Changing a minibinder against a Microcystis aeruginosa protein

The target is a restriction endonuclease domain-containing protein from Microcystis aeruginosa: MINPIETLYKGIRFRSRLEARWAVFLDALNFKFVYEPDGYDLDGTWYLPDFWVPDWKAFLEIKPEQPTQEQMDKCQHLSTVTGHSVLLIAGQPWIDEYTVFLFQQEIPSQPEDEDDGPGFTWTPLEFAQDRKDDRVIWLWNDEYGGTSFYVPPDPYPRWGDTYPLTKEWASNIVKAFEAARQERFNT

The starting design is a 67-residue minibinder: KLSKEELEELKKELEKTKEKVTDEESYRYYVRKFAKKARSSKNKQLTQIYSIMIAQLMKVRRRLLRQ

Predicted structure:
Amino acid sequence: MINPIETLYKGIRFRSRLEARWAVFLDALNFKFVYEPDGYDLDGTWYLPDFWVPDWKAFLEIKPEQPTQEQMDKCQHLSTVTGHSVLLIAGQPWIDEYTVFLFQQEIPSQPEDEDDGPGFTWTPLEFAQDRKDDRVIWLWNDEYGGTSFYVPPDPYPRWGDTYPLTKEWASNIVKAFEAARQERFNT
Amino acid sequence: KLSKEELEELKKELEKTKEKVTDEESYRYYVRKFAKKARSSKNKQLTQIYSIMIAQLMKVRRRLLRQ
């Protein structure tokens, strides 16, 4: 396994180029982030997530390869302790080269809602854009659906009657992937 | 916790399934099969393992789509 190369981007020294590319993705979508926020003691194990994204009320954990079961446990533990979402993202910030595992605080489901995905993800997801409101971000899988993950604050809510587009229809997400891929990081 | 033998059986199941995913119909069938197992399991380790296995099938589908 090749050691990550530290990458400078907008005055931040990222521990890997992959993390820096995901930061470019967030910038291109106009989401502020905190790189390596505070760490957390998870039952005697120290854990430092890669990003905090305030608008999403979520932590991000970036991995170059498919996560181990242990890494998924830590993400779930972090979500349970903090009450915030955790996105474990495996891969590159461009189409068909990443997968998102969503972790949320476990909430008892109603019997008729057992299949809606509680605090554990059981299917991998991808970013998708709402069909009618491109400010709404879904985490979605064509086989099992998903959830509207981010709905911007708005005095007149405009989501809720939509079906997310596939990833090839999500124009602002596609543009953010292009920005992340094209970034040269000073060299 | 799953035993070493149980983990190896799951790895073998995944590799065999990857060979059977040759088109969208077979992809959909096996993704739904693994998702049903993940959803029905009360063992969080199993749920996570099947989720990881689904992600592997997504990678197979992506390669097929590029051909």

The site combines nonpolar target residues, including Met72, Phe101, Trp122, Pro124 and Tyr144, with acidic ones such as Asp96, Glu97, Glu126 and Glu143. The binder's second helix lies against target Glu143 and Tyr144, while its third runs from target Gln69, across Phe101, to Glu126. Every structure and effect described here is computed, and none is measured. Each trial changes one binder residue in the parent, meaning the best design so far.

1. Does the binder gain or lose affinity with asparagine in place of Met58? It loses a great deal, by prediction. This third-helix methionine rests on target Pro124 and Glu126, and the variant has no reliable bound arrangement. A short, polar side chain probably cannot cover the same surface.

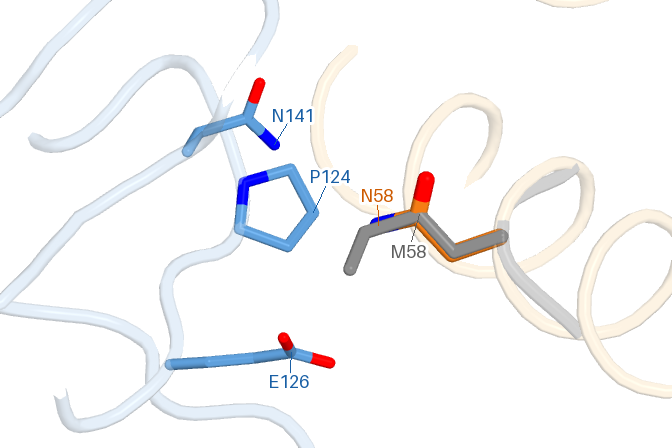
Asparagine in place of Met58, laid onto the parent's pose, with the old side chain gray, the new one orange, and target Pro124, Glu126 and Asn141 blue. These views use one predicted model apiece and draw its polar contacts as dashes; the text counts only contacts that most of the models share.

2. Would leucine in place of Ala35 make a stronger or a weaker candidate? A much stronger one, the prediction suggests, and it becomes the parent. The alanine, on the second helix, touches target Trp122 and Tyr144. Leucine concentrates on Tyr144, perhaps covering the ring more fully. Elsewhere, binder Tyr27 meets target Glu143 and binder Gln45 hydrogen-bonds to target Gln69, although binder Glu24 nears the like charge of Glu143.

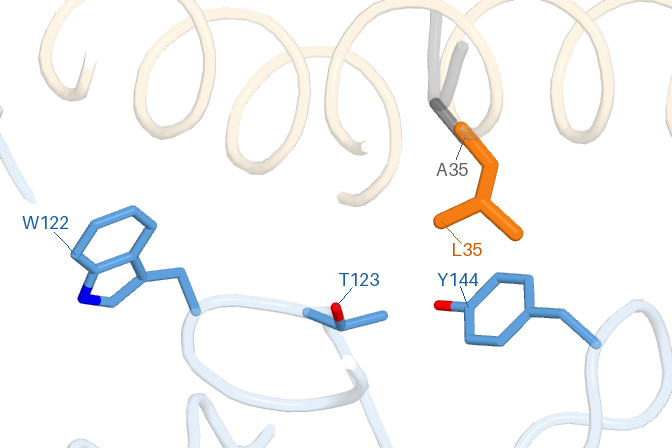
Leucine in place of Ala35, beside target Trp122, Thr123 and Tyr144.

3. What does histidine in place of Tyr27 do to affinity? It sharply lowers predicted affinity. The second-helix tyrosine lies against target Glu143, whereas the variant cannot be placed with confidence. The smaller, more polar ring may fill that space poorly.

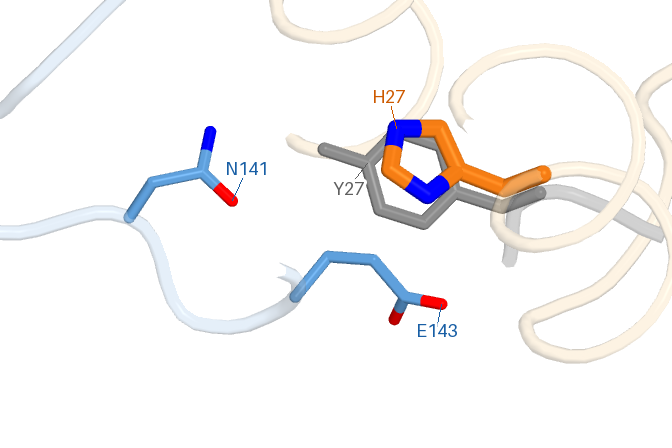
Histidine in place of Tyr27, with target Asn141 and Glu143.

4. How does binding shift, if at all, with glutamine in place of Arg32? Modelled binding shifts far downward. The arginine forms a salt bridge from the second helix to target Glu143. Neutral glutamine cannot supply that charge, which may be why no convincing complex emerges.

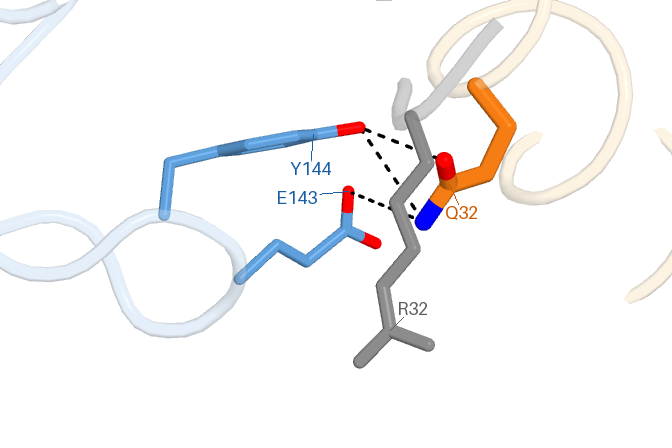
Glutamine in place of Arg32, near target Glu143 and Tyr144.

5. Is affinity gained or lost with isoleucine in place of Ala55? Much of the computed affinity is lost. Alanine tucks the third helix against target Pro124, and with isoleucine the binder's position becomes uncertain. There seems to be too little room for a branched side chain.

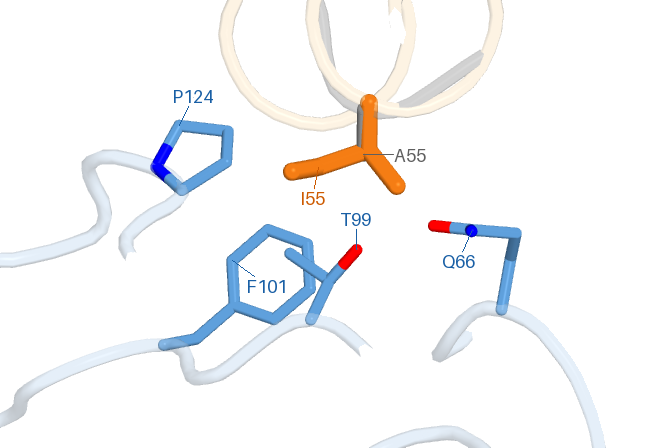
Isoleucine in place of Ala55, overlaid on the parent's pose by target Gln66, Thr99, Phe101 and Pro124.

6. Is the candidate stronger or weaker with glutamate in place of Lys44? It is expected to be far weaker. This lysine, early in the third helix, pairs with target Glu106. Reversing its charge plausibly turns attraction into repulsion, and the variant finds no dependable pose.

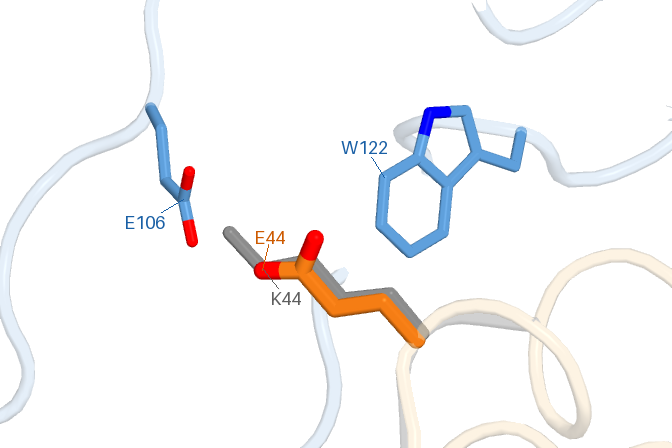
Glutamate in place of Lys44, laid onto the parent's pose near target Glu106 and Trp122.

7. What happens to affinity with lysine in place of Arg62? It falls steeply in the prediction. From the third helix, arginine touches target Asp96, hydrogen-bonds to the backbone of target Tyr98 and forms a salt bridge with target Glu126. Lysine keeps the charge but yields no trustworthy complex, suggesting that arginine's broad, hydrogen-bonding tip matters too.

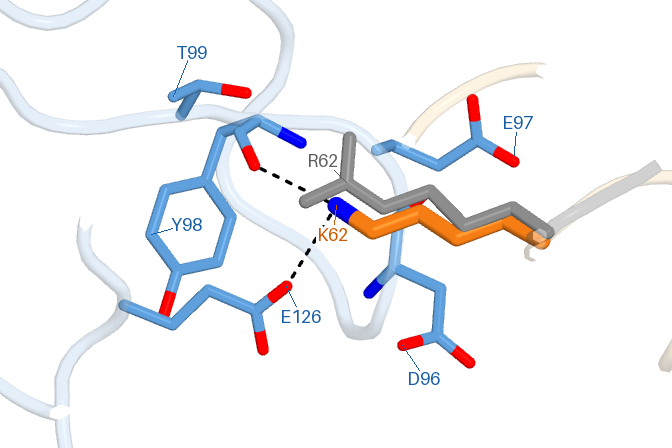
Lysine in place of Arg62, with target Asp96, Tyr98 and Glu126.

8. Which way, if either, does binding move with isoleucine in place of Lys59? Predicted binding moves upward, and this change joins Leu35 in the parent. The third-helix lysine only grazes target Gln66, while isoleucine sits against target Glu97 and Thr99, probably suiting their carbon-bearing parts. The binder also repositions: its Ile52 reaches target Phe101 and its Lys44 pairs with target Asp73, while its Tyr27 leaves target Glu143 and its Val31 leaves target Tyr144. The gain may therefore be partly indirect.

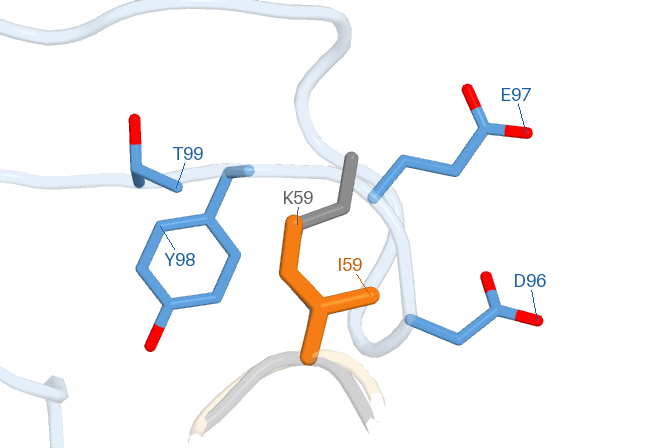
Isoleucine in place of Lys59, with the old binder laid onto the new pose beside target Glu97 and Thr99.

9. Does methionine in place of Leu65 bring a gain or a loss of affinity? A large loss is predicted. Near the end of the third helix, leucine just brushes target Lys167, and methionine makes no lasting contact. The pose moves, taking binder Ile52 off target Gln66 and Phe101, though binder Arg62 gains a salt bridge to target Asp96. That rearrangement may explain what the local contacts do not.

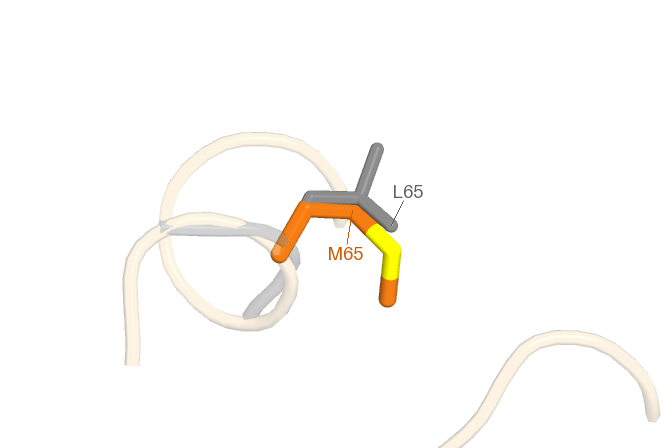
Methionine in place of Leu65, with the old binder laid onto the new pose and no target residue near enough to draw.

10. Would the binder be stronger or weaker with methionine in place of Arg39? Much weaker, as modelled, with no clear seat on the target. This second-helix arginine has no stable target partner in the parent, so the contacts leave the result unexplained.

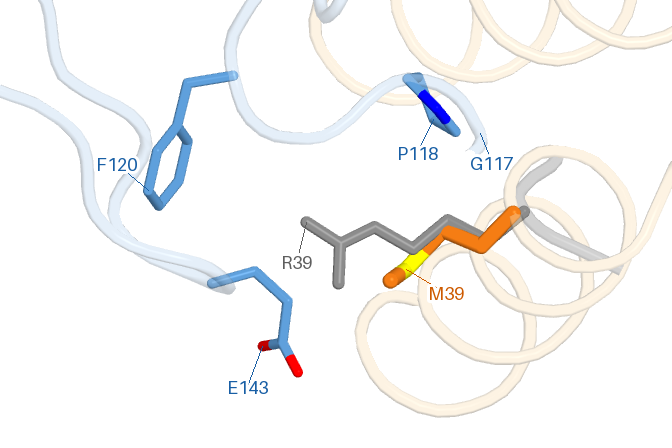
Methionine in place of Arg39, near target Gly117, Pro118, Phe120 and Glu143.

11. What does tryptophan in place of Gln48 do to affinity? It raises predicted affinity and is carried forward with Leu35 and Ile59. Glutamine, on the third helix, contacts target Gln69 and Met72. Tryptophan keeps those partners, extends to target Thr68 and hydrogen-bonds to the backbone of target Pro67. A broad ring with an NH donor appears well suited to this partly polar surface.

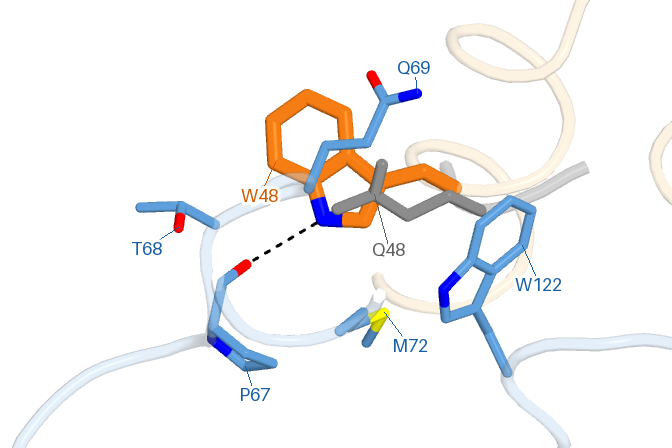
Tryptophan in place of Gln48, among target Pro67, Thr68, Gln69 and Met72.

12. How does binding shift with isoleucine in place of Ala55 in this newer parent? It again shifts far downward in the prediction. Alanine now nestles against target Thr99 and Phe101, and isoleucine leaves the binder without a credible pose. The neighbours differ, but the space apparently remains tight.

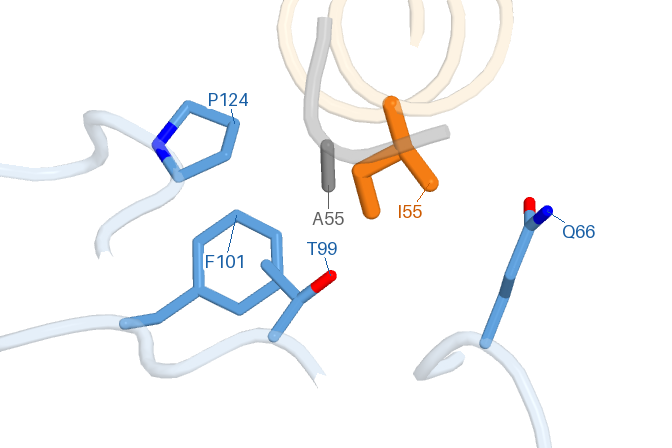
Isoleucine in place of Ala55, with target Gln66, Thr99, Phe101 and Pro124.

13. Does the binder gain or lose affinity with alanine in place of Val31? It is predicted to lose heavily. The second-helix valine presses on target Glu143, which alanine scarcely reaches. Binder Tyr27 also loses a hydrogen bond to target Asn141, and binder Thr47 leaves target Trp122. Valine's bulk may help seat the surrounding interface.

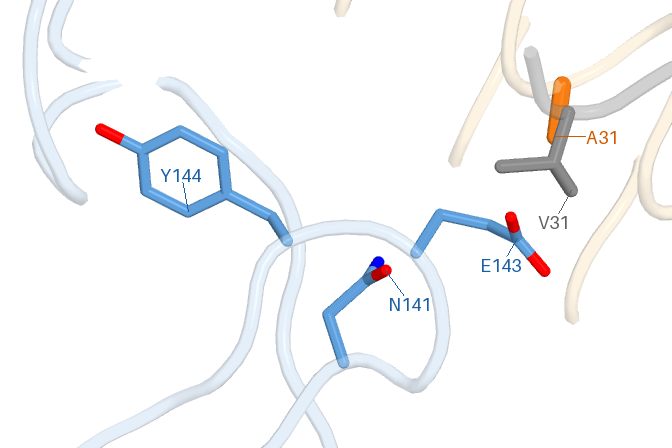
Alanine in place of Val31, beside target Asn141, Glu143 and Tyr144.

14. Does histidine in place of Arg39 make a stronger or a weaker candidate? A far weaker one, by prediction. In this parent, arginine rests on target Asp116 and hydrogen-bonds to its backbone, whereas histidine merely skims target Thr123. Binder Thr47 and Ser51 come off target Trp122, despite new contacts elsewhere. Histidine and methionine both give up a dependable positive charge, so attraction to the acidic target may matter even without steady contact.

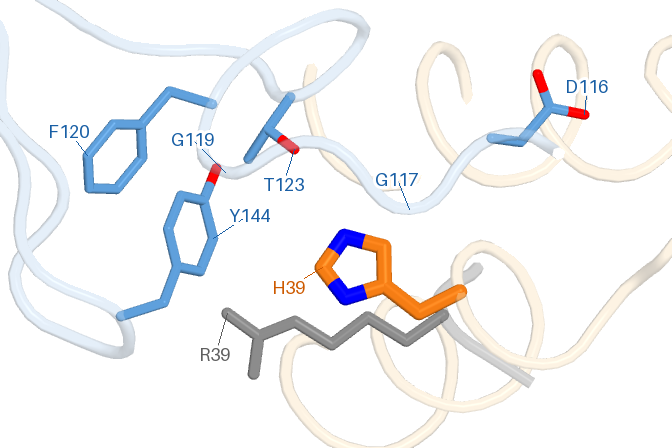
Histidine in place of Arg39, near target Asp116, Phe120 and Thr123.

15. What is the effect on affinity of glutamate in place of Ile52? Computed affinity drops greatly. This third-helix isoleucine fits against target Gln66, Pro67 and Phe101, and the variant has no well-defined placement. Burying a negative charge against proline and phenylalanine is likely to be costly.

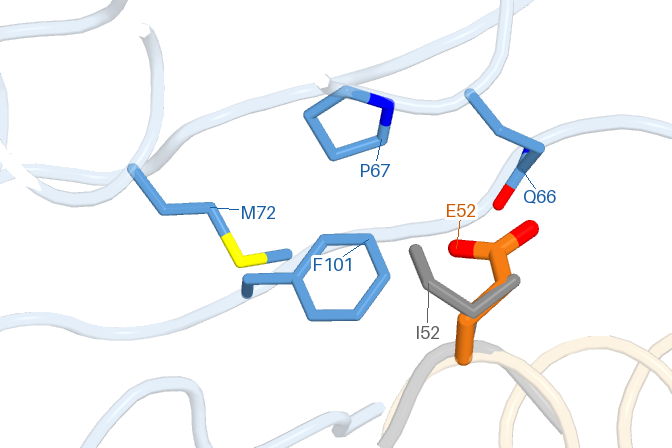
Glutamate in place of Ile52, overlaid on the parent's pose by target Gln66, Pro67, Met72 and Phe101.

16. How does binding respond to arginine in place of Gln45? Predicted binding shifts steeply downward, and the pose becomes unreliable. The glutamine, early in the third helix, now makes only glancing contact with target Gln69, too little to explain so large an effect.

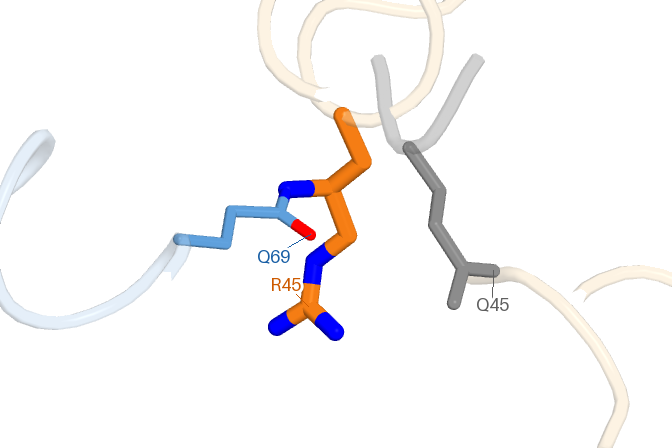
Arginine in place of Gln45, beside target Gln69.

17. Is affinity gained or lost with aspartate in place of Ala55? A severe loss is predicted, with no convincing bound structure. Aspartate brings both bulk and charge to where alanine meets target Thr99 and Phe101. Since nonpolar isoleucine also fares badly, crowding is the likeliest shared cause, with buried charge a possible further cost.

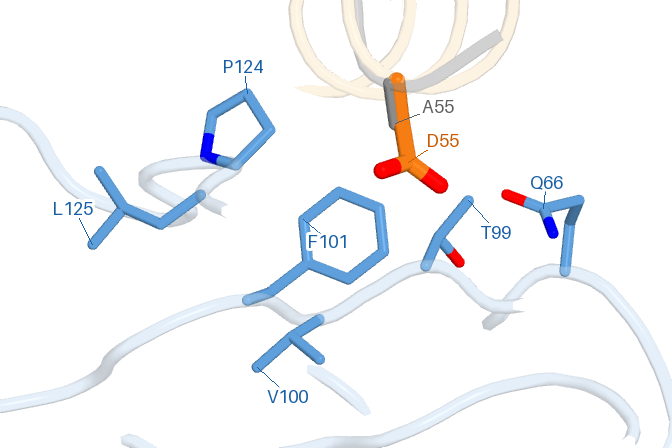
Aspartate in place of Ala55, laid onto the parent's pose near target Thr99, Phe101 and Pro124.

The best design overall carries Leu35, Trp48 and Ile59, has a confidently modelled interface, and is predicted to bind far better than the start: KLSKEELEELKKELEKTKEKVTDEESYRYYVRKFLKKARSSKNKQLTWIYSIMIAQLMIVRRRLLRQ

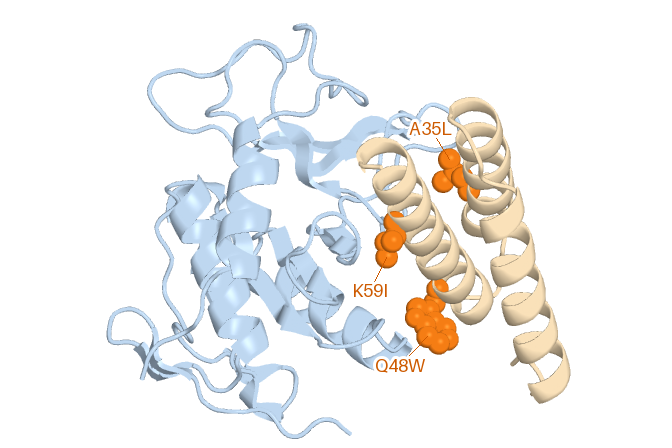
The whole final complex, with the target pale blue, the binder pale orange, and side chains that differ from the start as orange spheres.

What does this target want from a binder? The predictions favor a closely fitted, mostly nonpolar face on the third helix: tryptophan at 48 against target Pro67 to Met72, isoleucine at 52 on target Phe101, methionine at 58 over target Pro124, and isoleucine at 59 beside target Thr99. Amid these, position 55 does best as a small alanine. On the second helix, they favor leucine at 35 against target Tyr144, with valine at 31 and tyrosine at 27 near target Glu143 and Asn141.

Around that face, the predictions favor positive charge: arginine at 32 for target Glu143, arginine at 62 for target Glu126 and nearby backbone, arginine at 39 near target Asp116, and lysine over glutamate at 44. They argue against enlarging binder Ala55, shrinking binder Val31, making positions 52 or 58 polar, or treating lysine as a stand-in for arginine at 62. They also disfavor arginine at 45 and methionine at 65, so even a position that hardly meets the target may not be free to change.